# Fitting a minibinder to a thioredoxin family protein

The target was a putative thioredoxin family protein from Flavobacteriaceae: MLLTGKLYAQQGDFSWLTGSPKTTVETVSGPIPVLAFEELEPLFHQEGTQVRIINFWATWCAPCIAELPFFEKIRREYADRGVEVTLVSLDMPSMWEKRLPAFIEKRGIESPVVVLDDPRQNDWIPRVSQEWSGAIPATLIYSANRREFYEQTFDGPQLESVVQSFLND

The starting design was a 71-residue minibinder: DEEEIFRELVEQYEEETGLPFPLDEDGNPDSVDDYYVDYDEDDGKRTYTLYVPRKRPDGRIRQFILTLTVV

The site centered on target W60, flanked by a patch from M92 to M95, a loop from S133 to P137, and P119 and Q121. The binder's first two strands faced the M92 patch, while its third ran from target E151 past W60 to P119.

All structures and binding effects here were predicted by computer, not measured. Each mutant was built on and compared with the baseline, the best design so far.

## The M92 patch and the strand beside W60

The first mutant, D34R/D38E, altered strand 1, where D34 had no lasting target contact and D38 grazed target P93. It outperformed the start in silico and became the baseline. E38 rested against target P93 and S94, hydrogen-bonding to the serine's side chain and backbone, while binder R56 gained a salt bridge to target E151. Glutamate's longer reach probably helped, though R34 may have contributed indirectly.

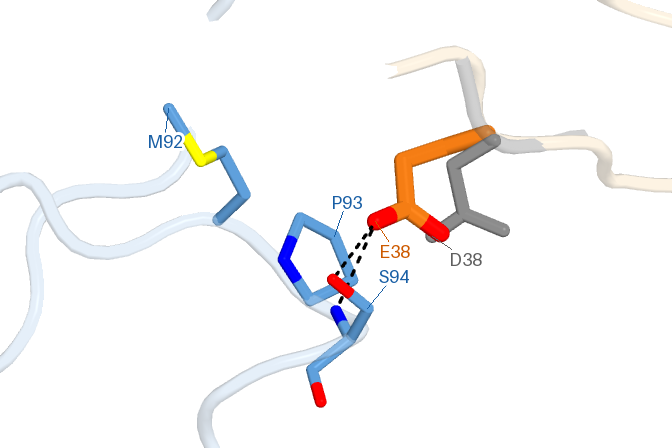
D38E beside target M92, P93 and S94, with the old side chain gray, the new one orange and target residues blue. These views use one predicted model apiece and draw its polar contacts as dashes; the text follows the consensus of the predictions, so the two can differ.

R60V/T67S changed both ends of strand 3. R60 had lain across target A135, I136, P137 and Q152 and formed a salt bridge with E151; T67 had touched target P119. The pair underperformed badly in silico, with no reliable placement on the target. Both shorter side chains may have given up useful packing.

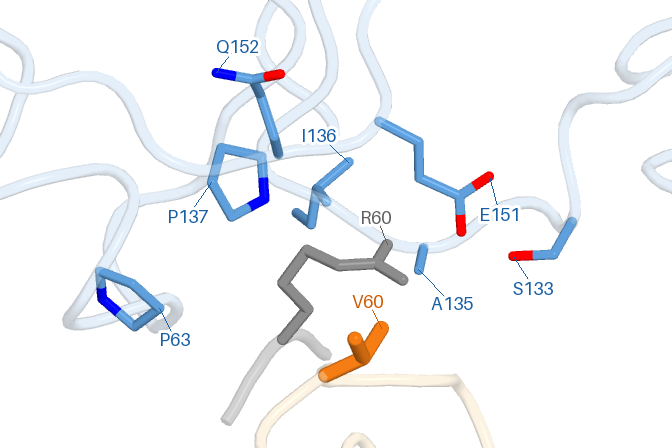
R60V near target A135, P137 and E151.

In R56H/Q63R, the old R56 had contacted target S133, A135 and E151, while Q63 had leaned on target W60 and hydrogen-bonded to Q121 and the L90 backbone. This mutant fell far below the baseline. Its binding geometry was uncertain, leaving the cause unresolved.

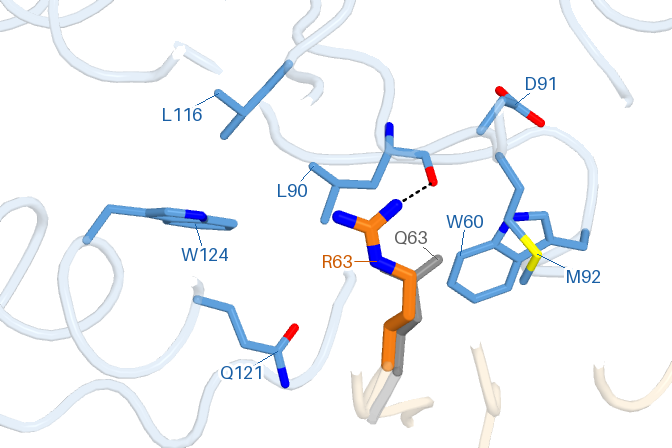
Q63R among target W60, L90 and Q121.

Y51H/I61Q replaced Y51, which covered target M92 and P93, and I61, which touched target W60 and C61 and paired backbone to backbone with I136. It underperformed severely, and no dependable complex emerged. More polar side chains plausibly suited these greasy surfaces poorly.

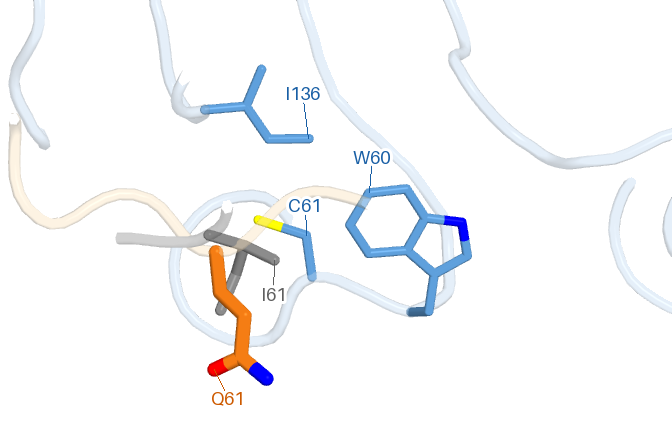
I61Q overlaid on the baseline's pose, with target W60, C61 and I136.

Back on strand 1, Y36L/E38Y exchanged the tyrosine lying on target M92 and M95 and the glutamate bonded to S94. The mutant underperformed in silico. L36 now touched only S94, and Y38 only P93, suggesting a cost from uncovering the methionines, losing the serine hydrogen bonds, or both.

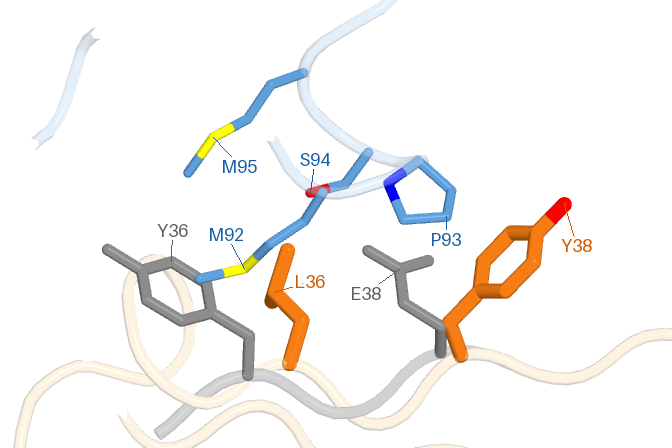
Y36L/E38Y facing target M92, P93, S94 and M95.

## Strand 3, from target E151 to P119

R60M/Q63K swapped the arginine paired with target E151 and the glutamine against W60. It came out level with the baseline, which was retained. M60 kept most of the arginine's packing, and K63 still bonded to the target's L90 backbone while also touching M92. Binder R62 and I65 lost hydrogen bonds to target Q121. Long side chains apparently substituted adequately, although one change could have offset the other.

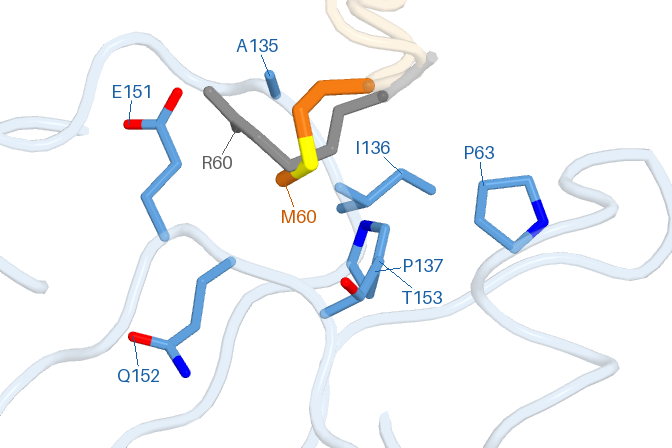
R60M alongside target I136, P137, E151 and Q152.

Next came Y36F/I65T. Y36 had covered target M92 and M95, and I65 had sat against target P119 and Q121, its backbone bonded to the latter. The mutant underperformed by a wide margin. F36 and T65 kept those neighbors and T65 hydrogen-bonded to Q121, but binder Q63 lost its bond to target L90. These modest differences did not readily explain so large a drop.

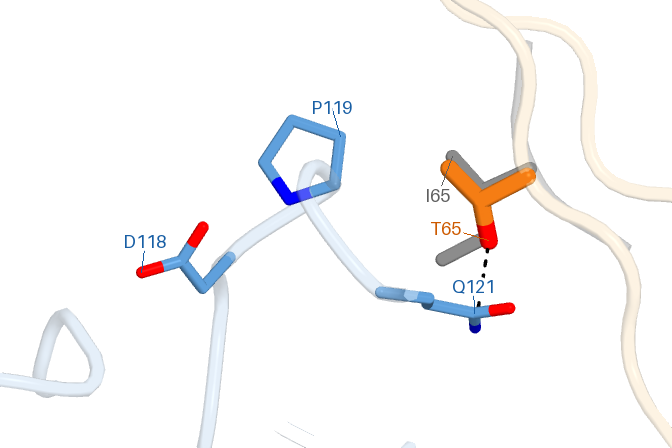
I65T next to target D118, P119 and Q121.

E38R/R60E reversed the charges of the residues bonded to target S94 and E151, respectively. In silico it fell far short, without a trustworthy bound arrangement. Repulsion between binder E60 and target E151 was one plausible cause, and disruption at S94 another.

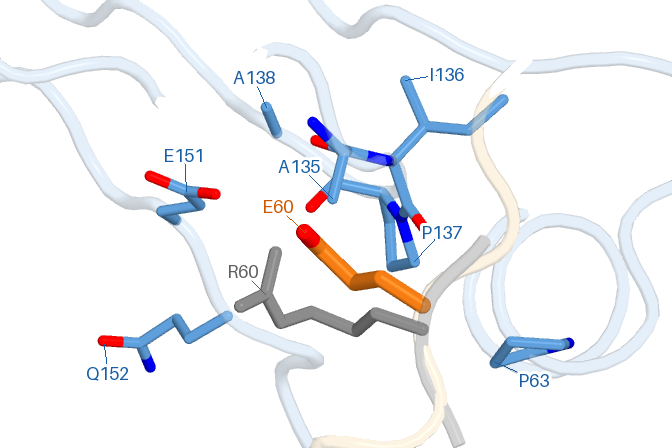
R60E superimposed on the baseline's pose, near target P137, E151 and Q152.

R60D/I61V/Q63F/I65L rewrote the strand 3 face that had met target E151, C61, W60 and P119. It greatly underperformed and could not be positioned reliably. An acid near E151 was again suspect, as was phenylalanine's inability to hydrogen-bond to target L90, but neither was tested alone.

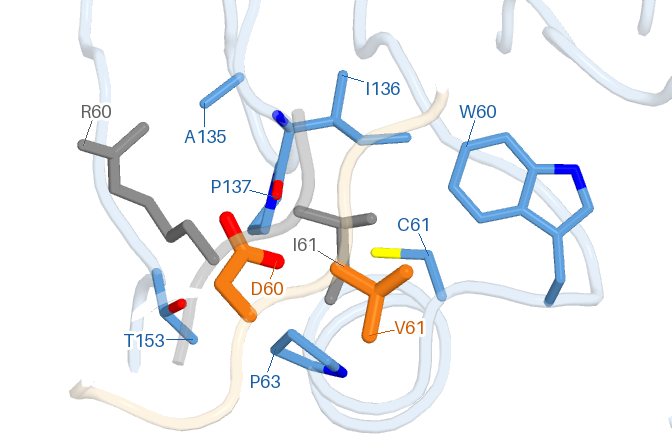
R60D and I61V mapped onto the baseline's pose, with target W60, C61, I136 and P137.

## Around target W60 and Q121

P53L/F64Y changed a strand 2 proline resting on target W60 and M92, and a strand 3 phenylalanine that brushed Q121. The mutant outperformed the baseline in silico, and both changes were carried forward. L53 and Y64 kept the same partners. Binder R60 gained a hydrogen bond to the target's A135 backbone, while binder R56 lost its links to S133 and E151. Leucine generally suits a strand better than proline and may have steadied the sheet, though its effect was not separated from Y64's.

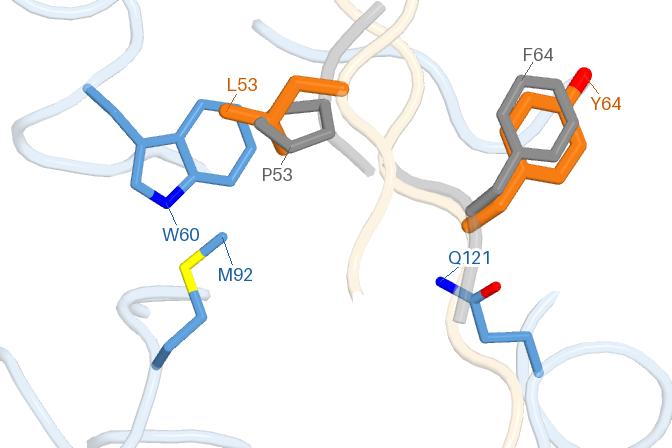
P53L/F64Y with target W60, M92 and Q121.

D1S/I65V altered the N-terminus, which had no steady contact, and trimmed the isoleucine on target P119 and Q121. Performance was essentially unchanged, so the baseline stayed. V65 kept the packing without the backbone hydrogen bond, suggesting that bond was dispensable. Binder R34 bonded to the backbone of target W60 but also approached the like-charged R99.

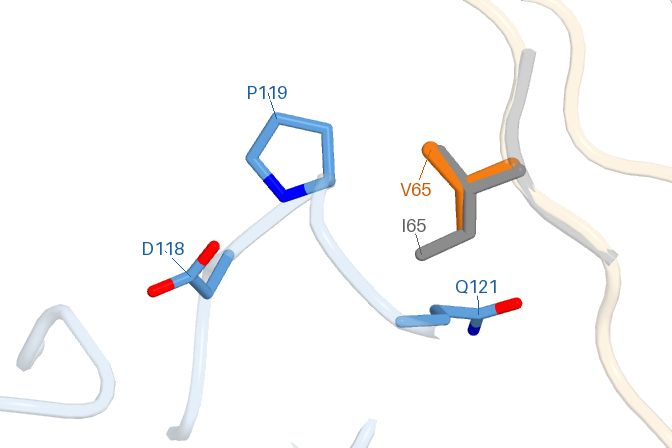
I65V beside target D118, P119 and Q121.

In E16D/R34G/I61A/R62K, E16 had skimmed target N122 and R34 had no regular partner. I61 had touched target W60 and C61, while R62 had lain along G134 and A135, bonding to Q121 and the S133 backbone. The combination underperformed in silico. A61 preserved its backbone pairing but lost C61, K62 lost Q121, and binder R60 slipped off target I136 and Q152. The shorter side chains probably loosened strand 3's fit.

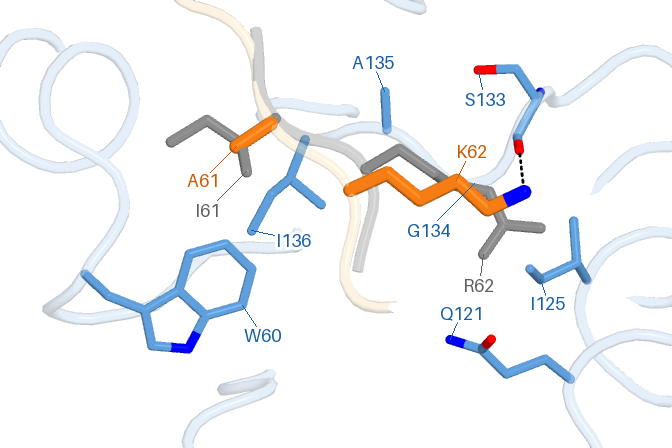
I61A and R62K near target W60, Q121, S133 and I136.

Y51V/R62D removed the ring over target M92 and P93 and the arginine linking Q121 with S133. A steep drop followed, with no convincing docked structure. Valine likely covered less surface, and aspartate could not have donated arginine's hydrogen bonds.

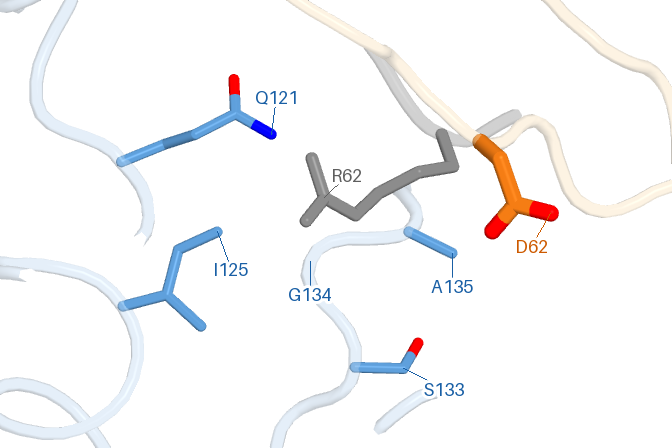
R62D facing target Q121, S133, G134 and A135.

Y51V/Q63N combined that same ring removal with a shortening of the glutamine that reached past target W60 to L90. It too underperformed heavily, its placement unresolved. Suspicion fell on the shared Y51V, but asparagine may also have been too short to reach L90.

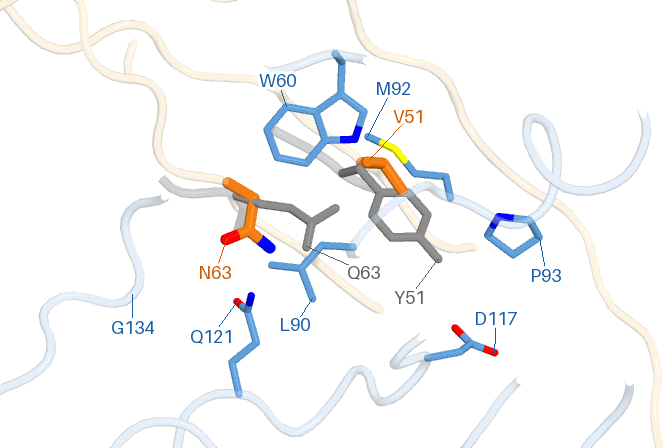
Y51V/Q63N laid over the baseline's pose, with target W60, L90, M92 and P93.

E38D/L53H/Q63A/I65R spanned the sheet, replacing residues that touched target S94, M92, L90 and P119, respectively. It lagged far behind in silico. D38 scarcely reached S94, H53 lost M92, A63 lost the L90 bond, and binder Y51 left target P93. R65 formed a salt bridge with target D117, apparently too little compensation.

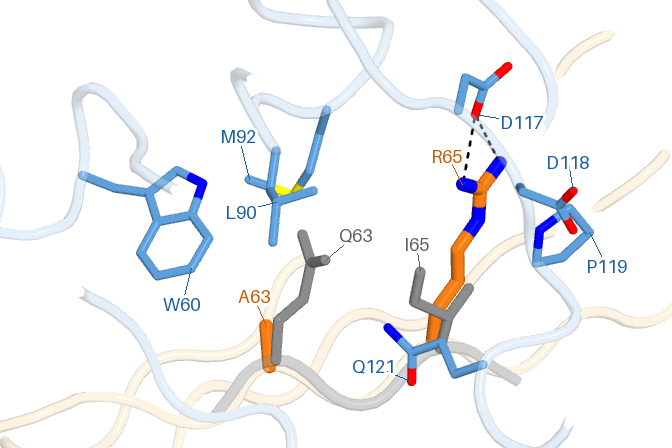
Q63A and I65R among target W60, L90, D117 and P119.

I61M/Q63F changed two residues packed against target W60, which had also hydrogen-bonded to I136 and L90, respectively. The mutant underperformed sharply and yielded no credible binding mode. Hydrophobicity alone seemed insufficient here; shape and hydrogen bonding probably mattered too.

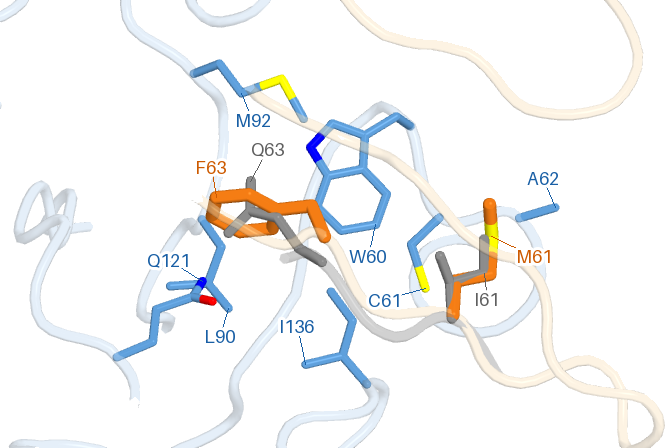
I61M/Q63F around target W60, C61, L90 and I136.

Q63M/I65H replaced the glutamine bonded to target L90 and the isoleucine on P119 and Q121. It underperformed the baseline. M63 still touched target W60 but lacked the L90 bond, H65 lost the backbone bond to Q121, and target M92 traded contact with binder L53 for E38. Since V65 had done without that backbone bond, the missing L90 bond or histidine's polarity seemed likelier causes.

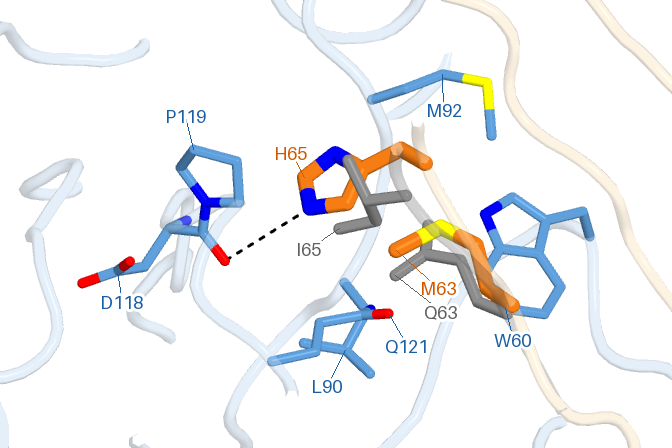
Q63M/I65H with target W60, L90, P119 and Q121.

## The outer surface and the P137 edge

E11R/D26A/V32E/D40S changed helix, loop and strand 1 positions that had no persistent target contact. This mutant outperformed the baseline in silico and replaced it. The new residues also stayed off the target, although binder E38 gained packing on target M92. The contacts explained little; effects on the binder's fold or charge distribution were possible.

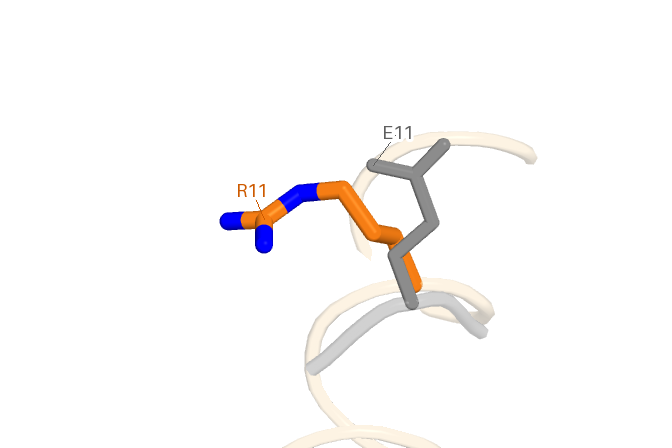
E11R, with no target residue near enough to draw.

G59A/R60V altered a glycine that grazed target P63 and the arginine stretching from A135 to E151 and Q152. In silico, the pair underperformed. A59 made only glancing contacts, while V60 kept packing on target A135, I136 and P137 but lost E151, Q152 and the A135 hydrogen bond. Binder D58 now sat near the similarly negative E151. Given methionine's earlier showing, lost reach may have mattered more than lost charge.

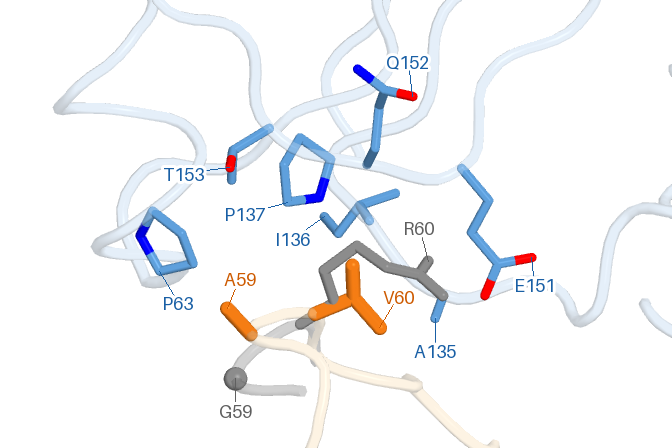
G59A/R60V near target P63, P137, E151 and T153.

## What this surface wants from a binder

The best design combined D34R/D38E, P53L/F64Y and E11R/D26A/V32E/D40S. It far outperformed the start in silico and had a confidently predicted interface.

Its sequence was: DEEEIFRELVRQYEEETGLPFPLDEAGNPDSEDRYYVEYSEDDGKRTYTLYVLRKRPDGRIRQYILTLTVV

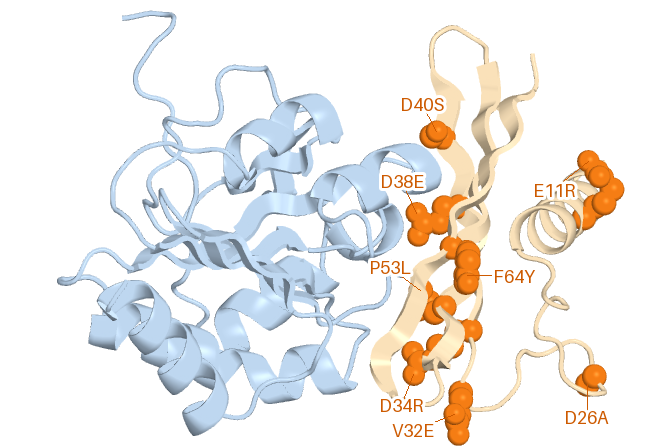
The final complex, with the target pale blue, the binder pale orange and side chains that differ from the start as orange spheres.

On strand 3, the predictions favored a long side chain at binder position 60 across target P137 and E151, isoleucine at 61 against W60 and C61, and arginine at 62 between Q121 and S133. Position 63 did best with a hydrogen-bond donor reaching the target's L90 backbone: glutamine, or perhaps lysine. Isoleucine or valine at 65 covered target P119, alongside binder T67.

On the other strands, they favored tyrosines at 36 and 51 over the target's M92 patch, glutamate at 38 reaching S94, and leucine at 53 against W60.

They disfavored mutants with acids at 60 or 62, valine at 51 or 60, nonpolar residues at 63, or polar ones at 65. Because every mutant combined changes, these preferences remain inferences about predicted binding.